The target was the acyl carrier protein from Nocardia.

Target sequence: MRTLVLAQQGALVVDWLTARVADHLDRSARDIDPTLPLAELGLDSVSAVNICGEIEDEWDLDLDPTIVFEYPTILDLAVYITDQVADRLGLAA

Starting minibinder sequence: PSKEEAFDTLRRLVDEGASAEELRRTVERLIEEVPGSARVIISFGALLAILEQPQPRHYRRNAVDALERMVERAEQ

Co-folded model of the target and the binder:
């Protein structure tokens, strides 16, 4: 299994998700702390639900909206998303 | 190094005030050296993305801690 592909996917998802959150907050991506819960960044529940839908559409996943409570930060979500994508494609054990 | 040793190394470097460039070089080395699950590798990749951006000083330590927790969840 190629470690570089997985690492690149993780980085890609972090950048993508940070940009989506920044857009919903009308802020620059560089001003977004990826280690804070989305609620603490100021993201309201409507935007959080919309972001879950964007994740499903972009990465072709079926997500329970409650995952933002289990993975409440950009960083947590990005690792979870990448893991799900890798598992679906058979790239991970 | 083990994955635990890898995260300990990163945490120590952050606490010692290592530059973003030194942290990036260390993460890139660990990606190549640490035998690990997909989640470990993904977590190191995510850290690289964070290190590529200008950020407030405390984000780095929080990122290392958060990524270690994500790796530990995968093992349960």
């Amino acid at each position: 299994m190629r470690t570089l592909v997985l690492a690149q996917q993780g980085a890609l998802v972090v950048d993508w998700l940070t940009a989506r959150v920044a857009d919903h907050l009308d802020r620059s991506a560089r001003d977004i702390d990826p280690t804070l819960p989305l609620a603490e960044l100021g993201l309201d529940s409507v935007s959080a639900v919309n972001i879950c839908g964007e994740i499903e559409d972009e990465w072709d996943l079926d997500l329970d909206p409650t995952i933002v409570f289990e993975y409440p930060t950009i960083l947590d979500l990005a690792v979870y998303i990448t893991d799900q994508v890798a598992d679906r494609l058979g790239l991970a054990a | 190094p083990s994955k635990e040793e890898a995260f300990d190394t990163l945490r120590r470097l952050v606490d010692e005030g290592a530059s973003a460039e030194e942290l990036r070089r260390t993460v890139e080395r660990l990606i190549e050296e640490v035998p690990g699950s997909a989640r470990v590798i993904i977590s190191f990749g995510a850290l690289l993305a964070i290190l590529e951006q200008p950020q407030p000083r405390h984000y780095r330590r929080n990122a290392v801690d958060a990524l270690e927790r994500m790796v530990e969840r995968a093992e349960q």

Every structure, and every rise, fall or lack of change in binding, was estimated by computation rather than measured.

## Round 1: position 50

The first mutation put arginine in place of Ile50, which lay on the binder's third helix against target Pro34 and Leu75. Computed binding went down, and the starting design remained the incumbent. Arginine kept the Pro34 contact and hydrogen-bonded to the backbone of target Ile32, but left Leu75, and the binder shifted. A long, charged side chain probably suited this nonpolar patch poorly.

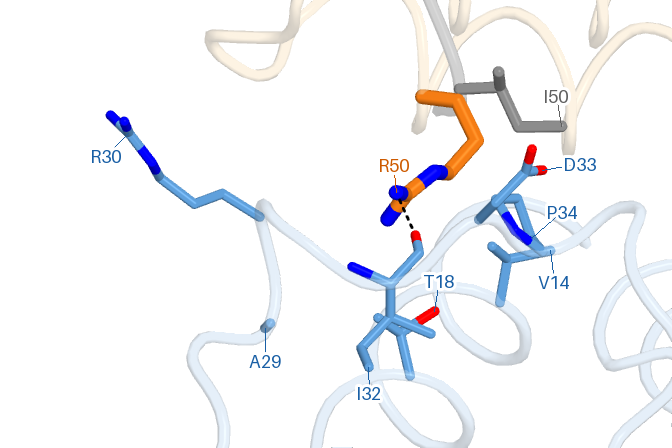
Arginine (new, orange) in place of Ile50 (old, gray), with target Ile32 and Pro34 (blue). Each close-up shows one of several predicted models, with close polar atoms joined by dashes; only those that persist from model to model count as bonds in the text.

## Round 2: positions 54 and 62

Tyrosine went in place of Pro54, a loop residue grazing target Arg30, and serine in place of Asn62, which met target Thr35 from the fourth helix. The pair sent computed binding down and was dropped. Tyrosine hydrogen-bonded to target Thr18 and touched Pro34, while serine stayed against Thr35. These contacts did not explain the loss.

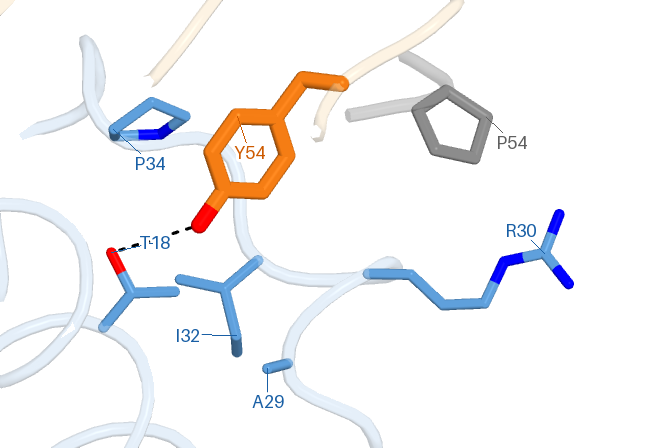
Tyrosine in place of Pro54, with target Thr18, Arg30 and Pro34.

## Round 3: positions 59 and 70

The fourth helix received phenylalanine in place of Tyr59, which touched target Asp33 and Pro34, and leucine in place of Met70, which touched target Tyr71, Asp76 and Val79. Computed binding held about level, so the incumbent stayed. On the target, phenylalanine added Asp31 and Ile32, while leucine gave up Tyr71. Both conservative changes may have been tolerated, or their effects may have cancelled.

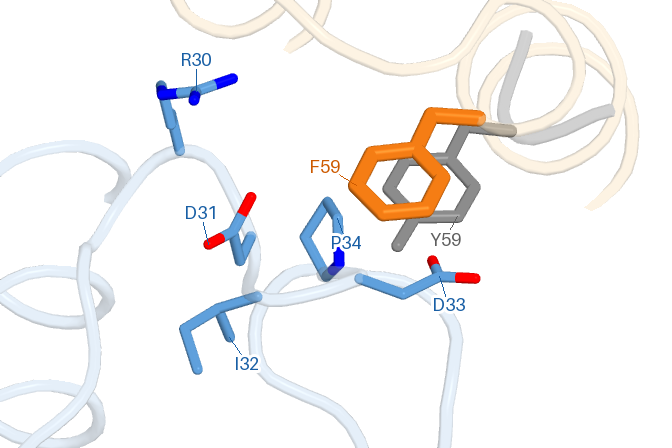
Phenylalanine in place of Tyr59, with target Asp31, Ile32, Asp33 and Pro34.

## Round 4: position 42

Glutamate was tried in place of Ile42, a third-helix residue nestled among target Leu6, Val79, Thr82 and Asp83. Computed binding went down sharply, and the mutation was discarded. The complex could not be modelled reliably. Burying a negative charge among nonpolar groups, beside an aspartate, was the likely cost.

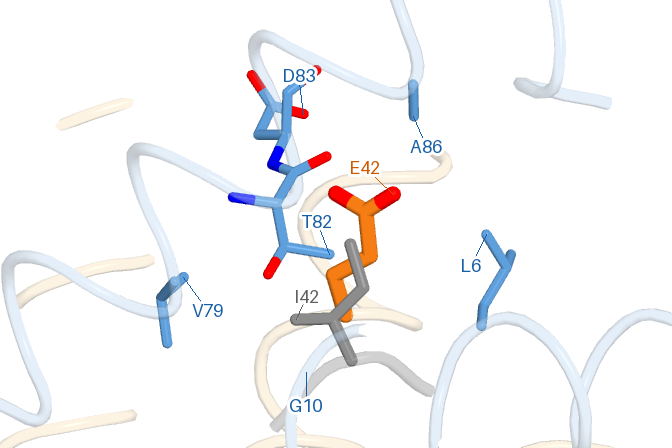
Glutamate in place of Ile42, with target Leu6, Val79, Thr82 and Asp83.

## Round 5: position 62

This round put arginine in place of Asn62, the neighbor of target Thr35. Computed binding went up, making this variant the incumbent. Arginine retained that contact, added a hydrogen bond to Thr35 and formed a salt bridge with target Asp33. Its reach and positive charge apparently suited this polar loop.

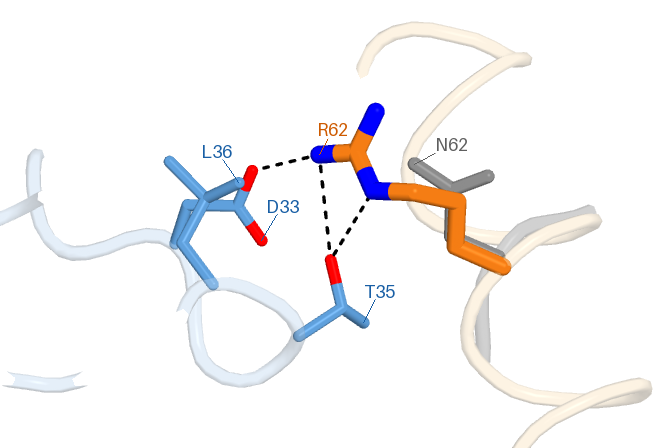
Arginine in place of Asn62, with target Asp33 and Thr35.

## Round 6: position 49

Threonine came in place of Ala49, which faced target Ala11 and Val14 from the third helix. With it, computed binding went down, so alanine stayed. Threonine preserved both contacts and hydrogen-bonded to target Asp15. That bond may not have repaid the cost of a partly buried hydroxyl or threonine's weaker preference for helices.

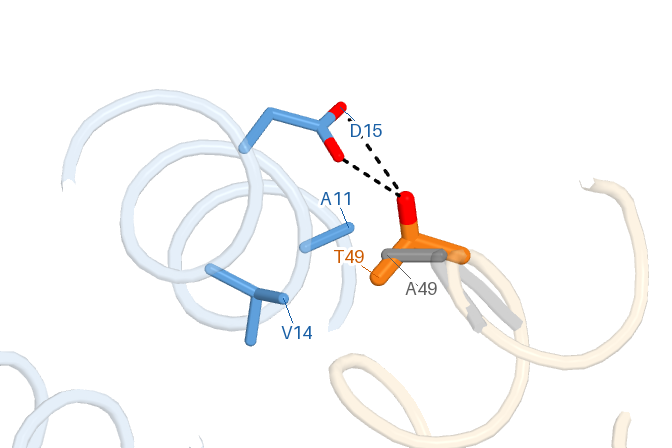
Threonine in place of Ala49, with target Ala11, Val14 and Asp15.

## Round 7: positions 39 and 66

Proline in place of Arg39 was paired with isoleucine in place of Ala66. Early in the third helix, the arginine had touched target Val79 and formed a salt bridge with Asp83; on the fourth, the alanine had skimmed target Leu75 and Asp76. Computed binding went up, and both mutations were carried forward. Proline only brushed Asp83, while isoleucine rested on target Thr35. Added packing may have helped, as may proline's rigidity near a helix start, but neither was tested alone.

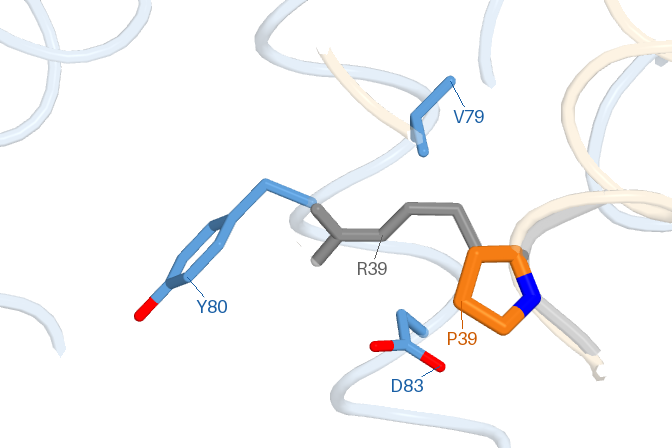
Proline in place of Arg39, with target Val79 and Asp83.

## Round 8: position 45

Serine stood in place of Gly45, where the third helix passed lightly over target Ala7, Gly10 and Ala11. The change took computed binding down and was not kept. Serine pressed against Ala7 and hydrogen-bonded to its backbone. The helices probably approached too closely to accommodate even a small side chain comfortably.

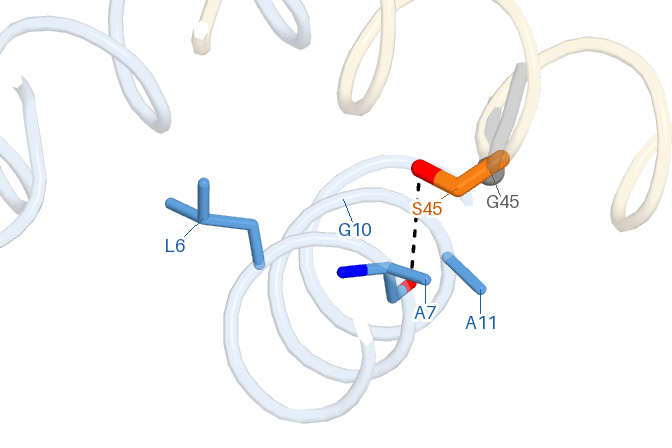
Serine in place of Gly45, with target Ala7, Gly10 and Ala11.

## Round 9: position 41

Next came tyrosine in place of Ile41, a third-helix residue touching target Thr3, Leu6 and Ala7. Computed binding went up, and tyrosine joined the incumbent. It lay against Thr3 and Leu6, while binder Ala38 gained a contact with target Leu6. The broad ring may have covered this surface better, even without the Ala7 contact.

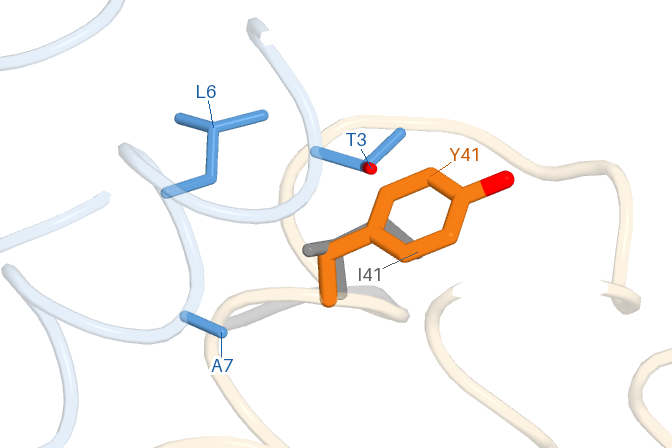
Tyrosine in place of Ile41, with target Thr3, Leu6 and Ala7.

## Round 10: positions 50 and 59

Valine went in place of Ile50, which touched target Pro34 and Leu75, and glutamate in place of Tyr59, which lay along target Asp33, Pro34 and Thr35. Together they moved computed binding up, and both were retained. Valine kept only Leu75, glutamate sat against the similarly charged Asp33, and binder Arg69 lost a salt bridge to target Asp76. These changes left the gain unexplained, and neither mutation could be credited alone.

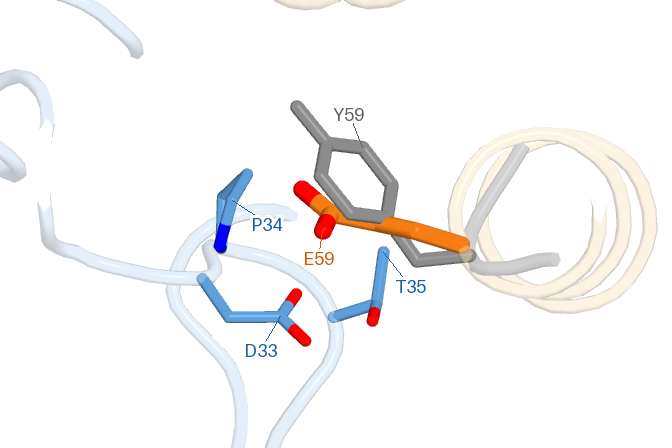
Glutamate in place of Tyr59, with target Asp33, Pro34 and Thr35.

## Round 11: positions 31 and 41

Histidine in place of Ile31, which reached target Thr3 and Ala7 from the second helix, accompanied glutamate in place of Tyr41, which covered target Thr3 and Leu6. Computed binding went far down, and the incumbent stood. Histidine found no consistent partner, and glutamate kept only Thr3. Losing nonpolar cover here probably outweighed the contacts gained along the binder's fourth helix.

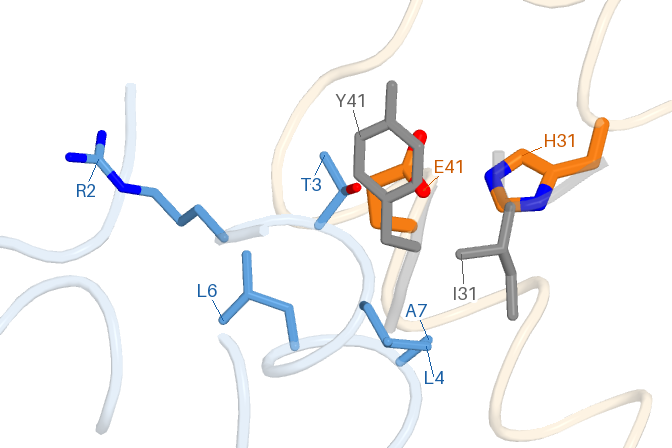
Glutamate in place of Tyr41 and histidine in place of Ile31, with target Thr3, Leu6 and Ala7.

## Round 12: positions 46 and 50

The third helix took valine in place of Ala46, which grazed target Gly10, Ala11, Val14 and Leu75, and isoleucine in place of Val50, which touched Leu75. Computed binding was essentially unchanged, and neither was adopted. Valine settled against Gly10 and Val14, and isoleucine regained target Pro34. Binder Ala49 lost target Val14, however, so packing may merely have been redistributed.

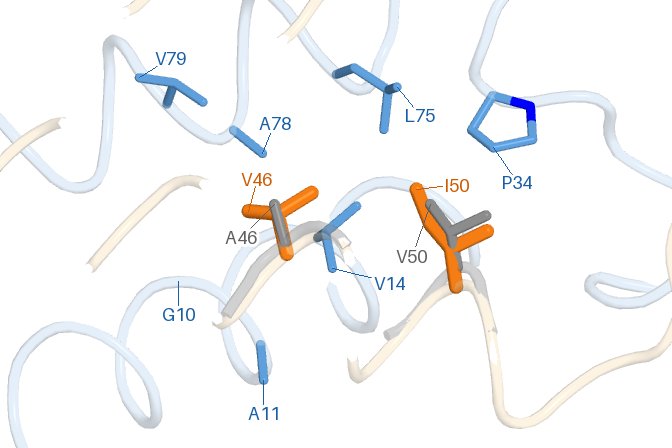
Valine in place of Ala46 and isoleucine in place of Val50, with target Gly10, Val14, Pro34 and Leu75.

## Round 13: positions 41 and 45

Phenylalanine was put in place of Tyr41, beside target Thr3 and Leu6, and asparagine in place of Gly45, close to target Ala7, Gly10 and Ala11. Computed binding went down steeply, and the pair was set aside. Both new residues made only glancing contact, and binder Ile31 came away from target Thr3 and Ala7. Asparagine may have wedged the helices apart, consistent with the serine result, though losing tyrosine's hydroxyl could also have mattered.

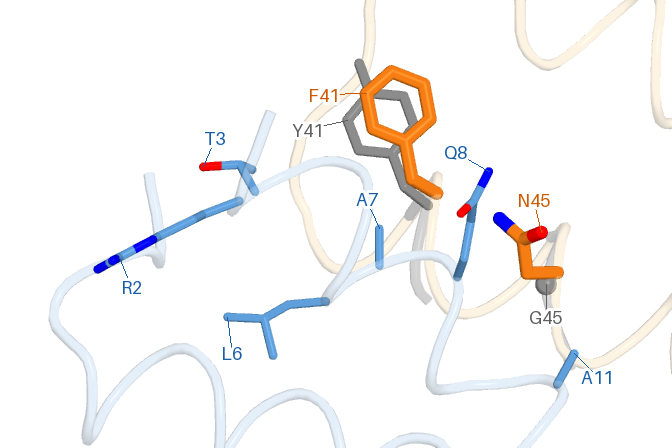
Phenylalanine in place of Tyr41 and asparagine in place of Gly45, with target Ala7, Gln8 and Ala11.

## Round 14: positions 41 and 67

This variant carried leucine in place of Tyr41, the partner of target Thr3 and Leu6, and tyrosine in place of Leu67, which met target Leu75 from the fourth helix. Computed binding went down by a wide margin, leaving the incumbent unchanged. No dependable arrangement emerged, so contacts could not show whether the cause was a lost ring at 41, crowding at 67, or both.

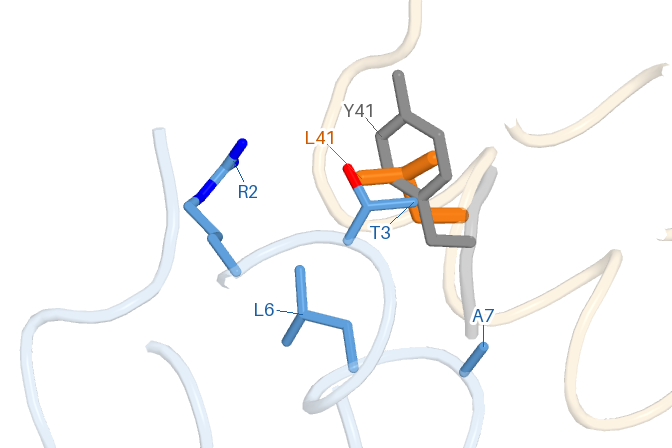
Leucine in place of Tyr41, with target Thr3, Leu6 and Ala7.

## Round 15: position 74

Late in the fourth helix, threonine went in place of Ala74, which scarcely reached target Asp83. There was little change in computed binding, and alanine remained. Threonine leaned on Asp83 while binder Pro39 lost its contact with that residue, suggesting an even trade.

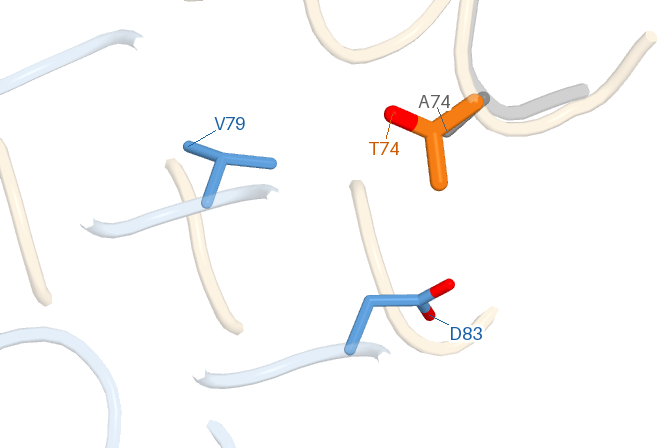
Threonine in place of Ala74, with target Val79 and Asp83.

## Round 16: position 46

Isoleucine was tried in place of Ala46, which lightly touched target Gly10, Ala11, Val14 and Leu75. Computed binding stayed about the same, and the incumbent was kept. Isoleucine reached target Gly10, Val14, Ala78 and Val79, but binder Ile42 lost target Val79 and binder Ile31 lost target Ala7. Gains and losses plausibly balanced.

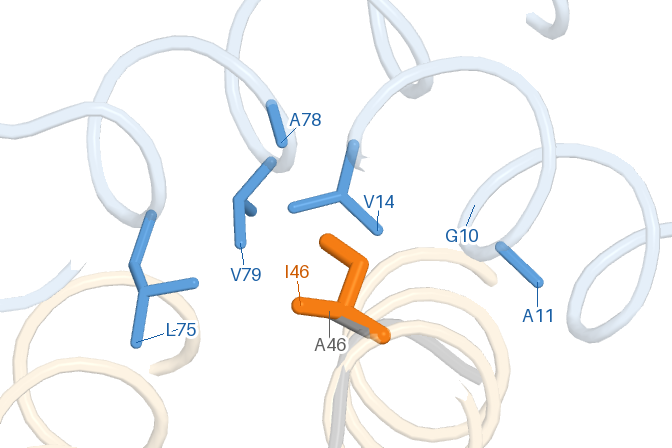
Isoleucine in place of Ala46, with target Gly10, Val14, Ala78 and Val79.

## What the predictions favored

The best design was the incumbent from round 10, with computed binding far above that of the start and a confidently predicted interface. It carried the new residues Pro39, Tyr41, Val50, Glu59, Arg62 and Ile66.

Its sequence: PSKEEAFDTLRRLVDEGASAEELRRTVERLIEEVPGSAPVYISFGALLAVLEQPQPRHERRRAVDILERMVERAEQ

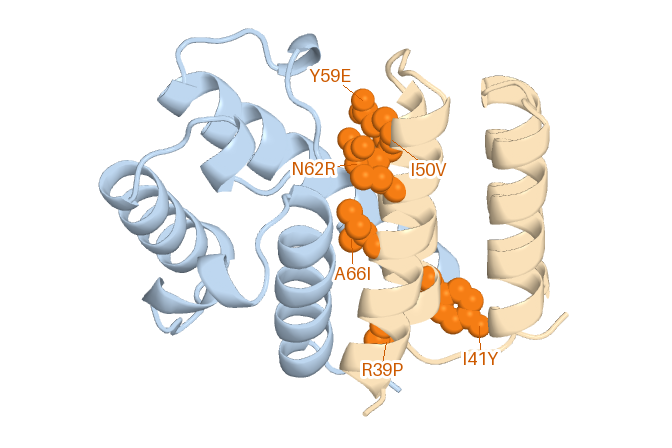
The whole final complex, with the target pale blue, the binder pale orange and side chains that differ from the start as orange spheres.

The predictions favored a largely nonpolar face built from the binder's third and fourth helices. Binder Ile42 sat against target Leu6 and Val79, and tyrosine was the preferred residue at 41, over target Thr3 and Leu6. Position 50 suited valine or isoleucine against target Leu75. Binder Ile31, Leu67 and Met70 extended this face, although none was changed alone.

Where the binder crossed the target helix bearing Ala7 and Ala11, the models preferred small residues, glycine at 45 and alanine at 49, while 46 accepted more bulk without benefit. At the target's polar loop they favored a long, positive side chain, binder Arg62, reaching target Asp33 and Thr35. Binder Pro39 with Ile66, and Val50 with Glu59, improved the prediction only as pairs.

The predictions argued against a negative charge at binder position 42, arginine at 50, polar side chains at 45 or 49, and stripping nonpolar cover from 31 and 41 together. Several variants gained a hydrogen bond yet lost computed binding, so new polar contacts were favored only where they appeared to leave the close nonpolar fit intact.